# Fitting a nanobody to a Halostagnicola output domain

How do you cover a patch of hydrophobic side chains without mistreating the charges around it? That was the problem posed by this site on a halobacterial output domain-containing protein from Halostagnicola, where helices, a strand and loops put leucines and isoleucines next to charged groups and exposed backbone.

The target sequence: MVSPDDSAGSPSSHVVTVDGRQPSEAIISAIATLSGTDAASLPPLYDVIDPEALDSLYEHVRERNGGDSSAYQIVFPYEGYEVCVEFDGRIRLETS

The starting nanobody, 125 residues long: QVQLVESGGGSVQAGGSLRLSCAASGTIDNIIIYGWFRQAPGKEREGVAALLPLLDRAYYADSVKGRFTVSLDNAKNTVYLQMNSLKPEDTALYYCAATNSLGPNMLSQSFFAYWGQGTQVTVSA

Modelled complex:
């Protein structure tokens, strides 16, 4: 689920949960929703990040730490957002 | 802050071997990828090898596959590049690098945040 940050004076910021999906799937779905576009129309995620490596790292870290590891995050730009994958199950999207 | 210190460079005859070491220190617990890059005189710096230790995966430039091996000793926080069957074309300044990010290509230098000073490797014909 995509929830906008409604704090006054903050940059536009959205948080989604991965919810048993892979992070690559969750990112595409969230940005398609926020942009009002079909996911198939977005540029390939692999242009900016290796999605298989991202998903494998996410799975590995969560298996080791019982699904909660704030020690890791991965940040990259995609489609006008700064995407932050937090390995506790959240993805933060900030307009850049 | 991450510090990377390379050692093990030197001169060797073609066909020989060298092992480079890169001692990592500082705030290294979040490092995702270690890499080796090289820059020959008059050329752009290029990726040679990268290691993603959490997944036990290594990536190599085509020019070094089968000859070079990257590895990590977690107890010593030291990354190695074993270079076998060296050729004059391998002559370059070799850099250790590290990042807590991930790019589309594990050998792309633009995604590496921390860099060593480099160690010279010279391979004589």

Numbering runs sequentially along each chain and follows no antibody scheme. All structures and effects here came from a prediction model, and real binding may differ.

At the start, the binder's CDR1 lay by the target's A71 and Y72, CDR2 ran along the helix bearing S56, L57 and H60, and CDR3 reached from the D47–D50 stretch across to I74. Each mutant was built on, and compared with, the best design so far, called the reference.

## 1. L54I and G103Y

The binder's L54, in CDR2, rested against the target's L57, H60 and Y72, with a backbone hydrogen bond to H60. G103, in CDR3, bonded backbone to backbone with the target's D50. Carrying L54I and G103Y, the nanobody was predicted to be a far weaker binder.

I54 kept its packing and Y103 met the target's V75, but both backbone bonds vanished, as did binder R57's bond to target S56 and binder M106's contact with D50. Either branching at 54 or bulk at 103 could have displaced the loops.

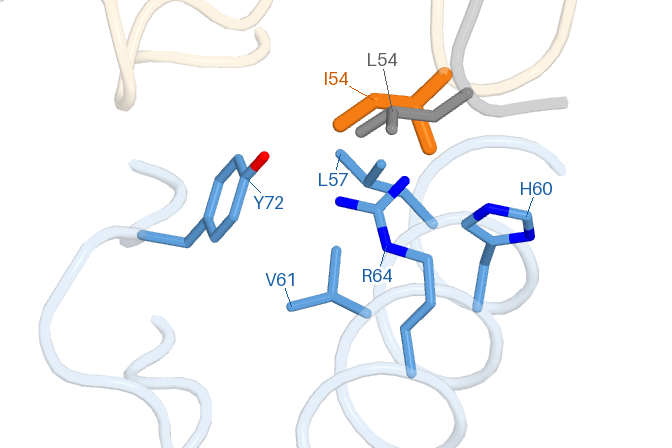
L54I beside the target's L57, H60 and Y72, with the old side chain gray, the new one orange and target residues blue. The close-ups each come from a single predicted structure, whose polar contacts are dashed; the text counts only contacts that most of the models share.

## 2. S101N

The binder's S101, in CDR3, only grazed the target's V75. The predicted effect of S101N on binding was favorable, and this mutant became the reference.

N101 hydrogen-bonded to the backbone of V75. An exposed strand backbone offers polar partners, and the longer amide probably reached them more easily in this pose.

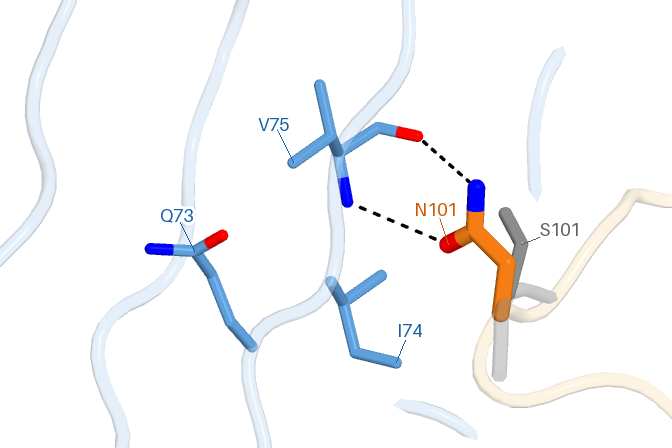
S101N with the target's Q73, I74 and V75.

## 3. P104W

In CDR3, the binder's P104 sat against the target's D47, V48 and I49. The expected consequence of P104W was greatly weakened binding.

W104 touched the target's Y46 instead. Elsewhere, the binder's I32 left Y72, and its R57 and N101 lost their hydrogen bonds to S56 and V75. The indole was probably too large for this spot and shifted the whole nanobody.

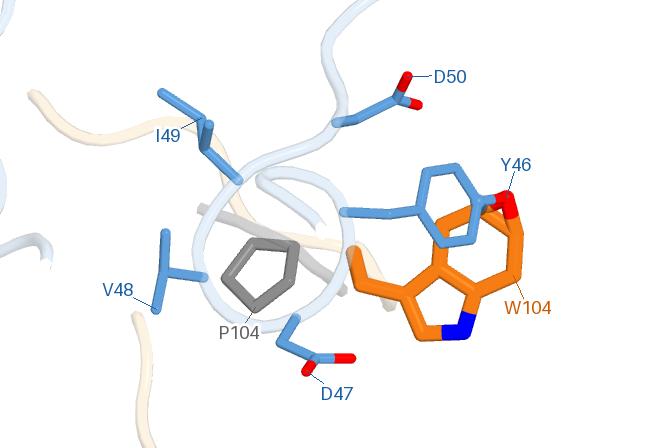
P104W with the target's Y46 through D50.

## 4. I32F

The binder's I32, in CDR1, leaned on the target's Y72 and I74. With I32F, the nanobody was predicted to bind more weakly.

F32 kept those partners and added the target's L57, so the contacts alone did not explain the decline. A rigid ring may have fitted less comfortably than isoleucine.

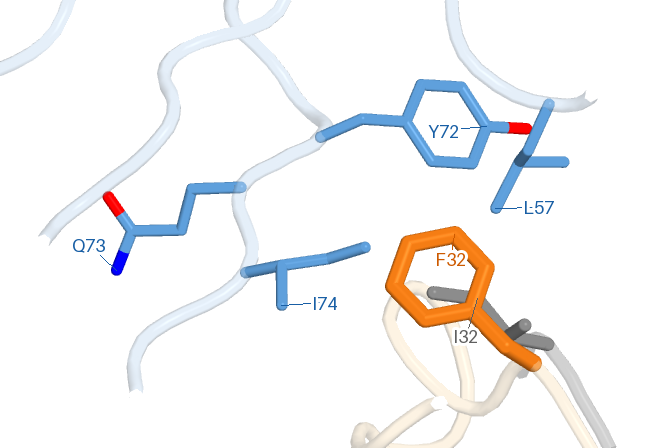
I32F among the target's L57, Y72 and I74.

## 5. L54E and P104A

The binder's L54 lay on the target's L57, H60 and Y72, while its P104 covered D47 through I49. Together, L54E and P104A had a favorable predicted effect and made the new reference.

E54 kept leucine's contacts, touched the target's V61, hydrogen-bonded to Y72 and formed a salt bridge with R64. A104 held V48 and I49 but released D47. Glutamate can pack with its carbon stem while its tip pairs with a positive charge, a plausible source of the gain, though alanine may also have contributed.

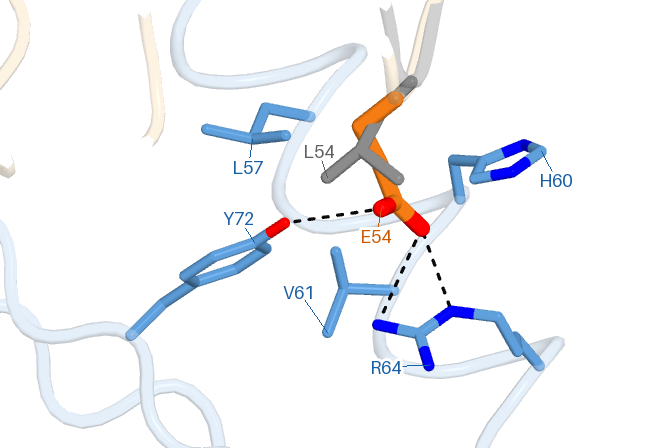
L54E with the target's L57, H60, V61, R64 and Y72.

## 6. T99A and F111L

Neither T99 nor F111, both in the binder's CDR3, made lasting contact with the target. The modelled consequence of T99A with F111L was stronger binding, and both were carried forward.

The smaller replacements stayed off the target too, leaving the gain unexplained by contacts. One or both may have helped the loop settle into its bound shape.

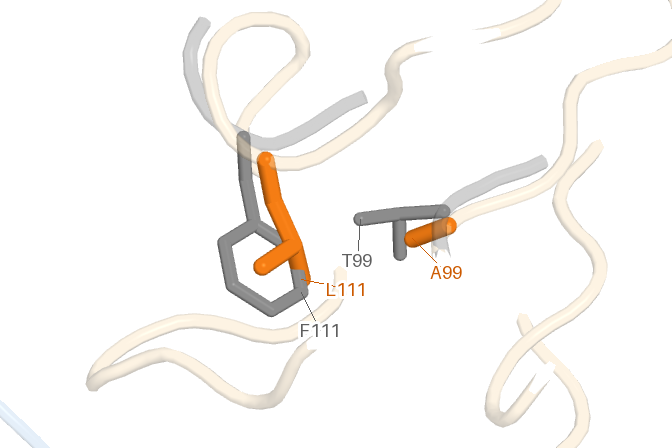
T99A and F111L, with no target residue near enough to be drawn.

## 7. E54P and N101S

The binder's E54 linked the target's L57, H60, R64 and Y72, and its N101 bonded to the V75 backbone. Carrying E54P and N101S, the nanobody was expected to bind far more weakly.

P54 retained only the L57 contact and the backbone bond to H60. Serine did reach the V75 backbone this time, and binder A104 gained a backbone bond to V48. That made the lost glutamate interactions the likelier cause, although the mutations were not separated.

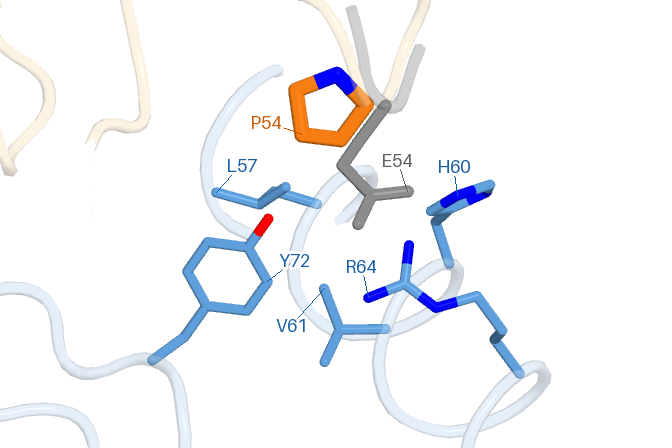
E54P with the target's L57, H60, R64 and Y72.

## 8. R57Y and A104M

The binder's R57, in CDR2, formed a salt bridge with the target's E52 and a hydrogen bond to S56, while its A104 touched V48 and I49. The predicted effect of R57Y with A104M was strongly unfavorable.

The model could not place this mutant reliably. Tyrosine cannot replace a positive charge, and methionine may have crowded position 104 as tryptophan seemed to. Either could have been responsible.

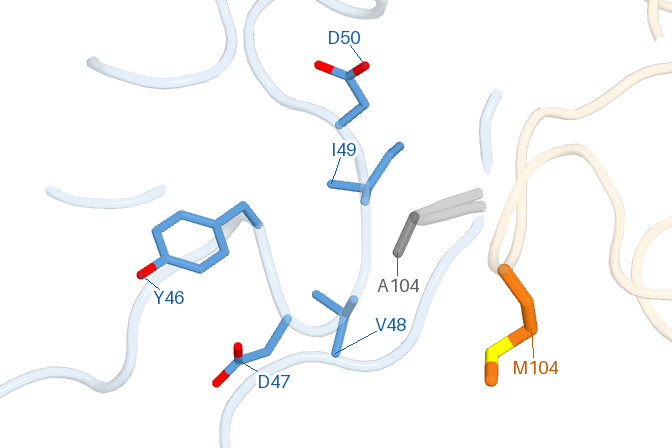
A104M, laid onto the earlier design's pose, beside the target's Y46 through D50.

## 9. L55W

The binder's L55, in CDR2, nestled against S56, L57 and H60 on the target helix. The computed consequence of L55W was a large loss of binding.

No trustworthy pose emerged, so there were no new contacts to read. Presumably the helix lay too close to accommodate an indole.

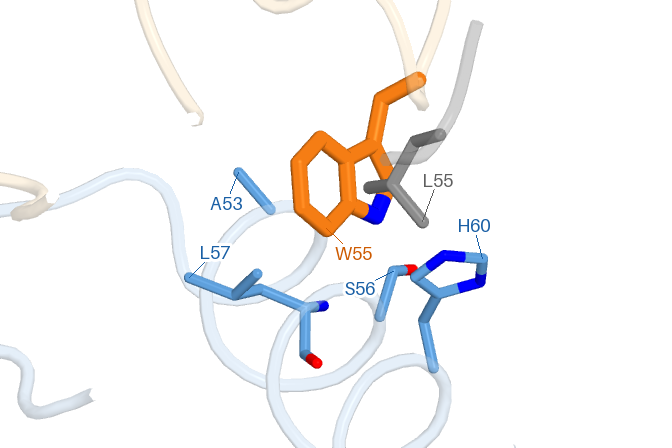
L55W with the target's A53, S56, L57 and H60.

## 10. L55G

L55G removed the binder side chain that covered the target's S56, L57 and H60. This nanobody was predicted to be a weaker binder than the reference.

G55 merely brushed H60, and the neighboring E54 lost its hold on H60 and its hydrogen bond to the target's Y72. Leucine apparently both filled space and steadied the loop.

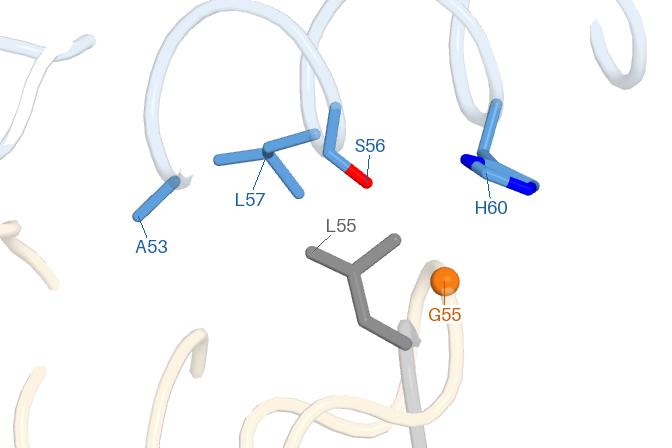
L55G with the target's A53, S56, L57 and H60.

## 11. D29M

The binder's D29, in CDR1, skimmed the target's A71 and Y72. The expected effect of D29M was roughly neutral, and the reference stayed.

M29 was just as peripheral, though binder N30 slipped off A71. With so little buried here, exchanging a charge for a hydrophobic chain probably mattered little.

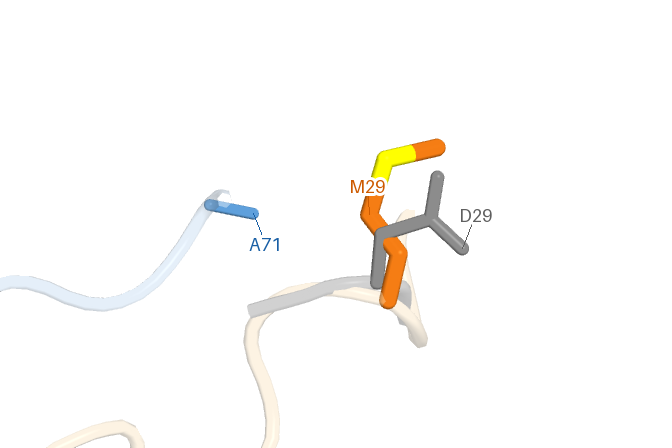
D29M near the target's A71.

## 12. E54R

E54R reversed the charge of the binder residue that paired with the target's R64 and lay on L57, H60 and Y72. The predicted consequence was weakened binding.

R54 kept the packing and the Y72 hydrogen bond, but lost the backbone bond to H60 and brought positive charge close to R64. In CDR1, N30 left the target's A71 and I32 left I74. Repulsion in place of a salt bridge was the likely cause, supporting a role for glutamate's charge.

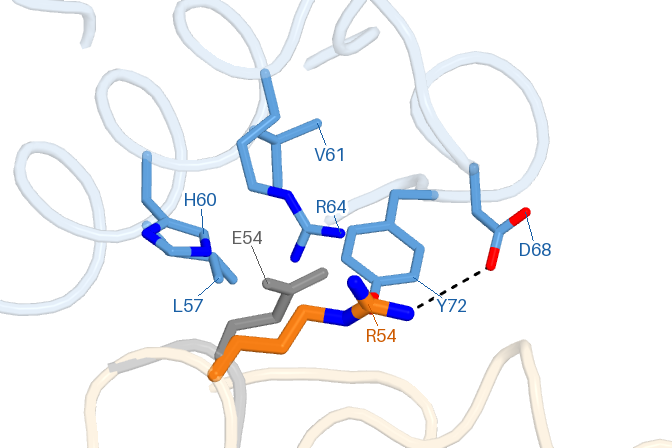
E54R with the target's L57, H60, R64 and Y72.

## 13. L102M

The binder's L102, in CDR3, filled a hydrophobic hollow formed by the target's I49, A53, L54, L57 and I74. Carrying L102M, the nanobody was expected to bind about as well, and leucine was kept.

M102 touched the same residues. Binder A104 gained a backbone bond to V48, while I32 lost the target's L57. Flexible and similar in size, methionine seemed a fair substitute.

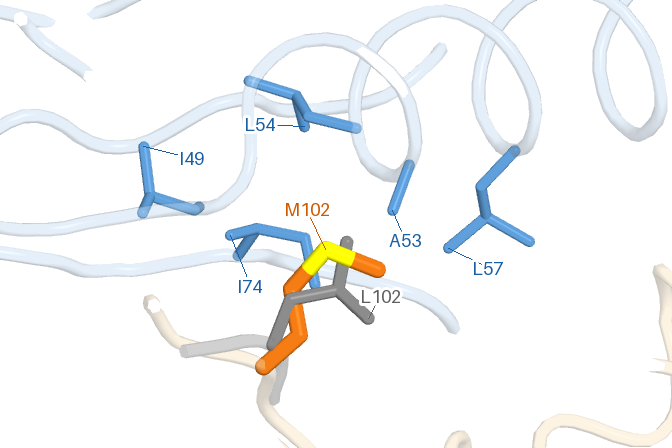
L102M among the target's I49, A53, L54, L57 and I74.

## 14. N101M and L102I

The binder's N101 bonded to the target's V75 backbone, next to L102 in the hollow. The modelled effect of N101M with L102I was strongly unfavorable.

M101, lacking a hydrogen-bond donor in its side chain, hardly reached V75. I102 lost the target's L57, and binder R57 lost its bond to S56. The missing polar group, isoleucine's branching nearer the backbone, or both may have been to blame.

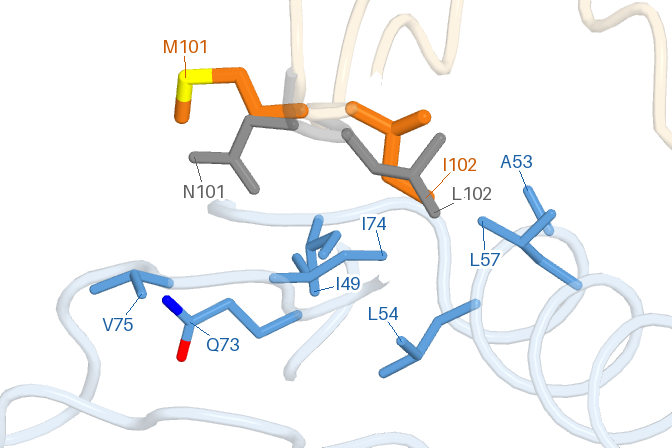
L102I and N101M with the target's I49, A53, L54, L57, I74 and V75.

## 15. D29T and L102E

The binder's D29 lay lightly by the target's A71 and Y72, whereas its L102 sat within the hollow. The predicted consequence of D29T with L102E was much weaker binding.

The model found no convincing placement. Burying a carboxylate among hydrocarbons is costly, and position 29 had tolerated methionine, so L102E was the likelier cause, though it was not tested alone.

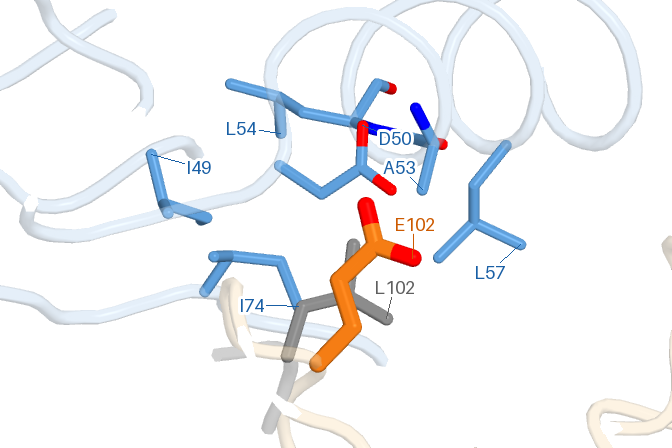
L102E, laid onto the earlier design's pose, among the target's I49, D50, A53, L54, L57 and I74.

## 16. I32V and L102Y

The binder's I32 now touched the target's L57, Y72 and I74, sharing L57 and I74 with L102. With I32V and L102Y, the nanobody was predicted to bind far more weakly.

Both replacements lost the target's L57. Y102 hydrogen-bonded to the backbone of target D50 and L54, but binder E54 lost its H60 backbone bond and Y72 packing, and R57 its bond to S56. Tyrosine may have wedged the surfaces apart, or valine may have left a gap.

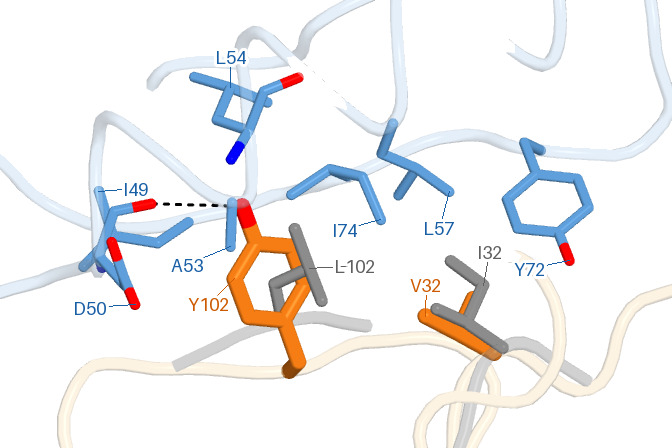
L102Y and I32V with the target's I49, D50, L54, L57, Y72 and I74.

## What this target wants

The best design was mutant 6, carrying L54E, T99A, S101N, P104A and F111L. It had a confidently modelled interface and was predicted to bind far better than the start.

Its sequence: QVQLVESGGGSVQAGGSLRLSCAASGTIDNIIIYGWFRQAPGKEREGVAALLPELDRAYYADSVKGRFTVSLDNAKNTVYLQMNSLKPEDTALYYCAAANNLGANMLSQSLFAYWGQGTQVTVSA

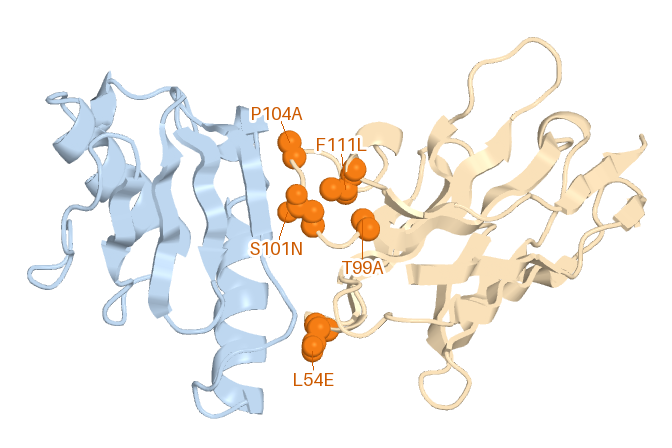
The final complex, with the target pale blue, the binder pale orange and side chains that differ from the start as orange spheres.

The predictions favored a snug aliphatic center. That meant leucine or methionine at binder position 102 for the hollow, leucine at 55 against the helix, and isoleucine at 32 beside the target's Y72 and I74.

Around it, the favored design matched polar partners: binder E54 with target R64 and Y72, R57 with E52 and S56, and N101 with the V75 backbone. Small residues at 103 and 104 let CDR3 lie close to the target's V48 through D50. A99 and L111 helped as a pair without steady target contact.

The predictions argued against aromatic bulk at 32, 55 or 104, glycine at 55 and positive charge at 54. Less certainly, since they came only in pairs, they also disfavored proline at 54, losing the polar side chain at 101 or the charge at 57, and anything charged or bulky at 102.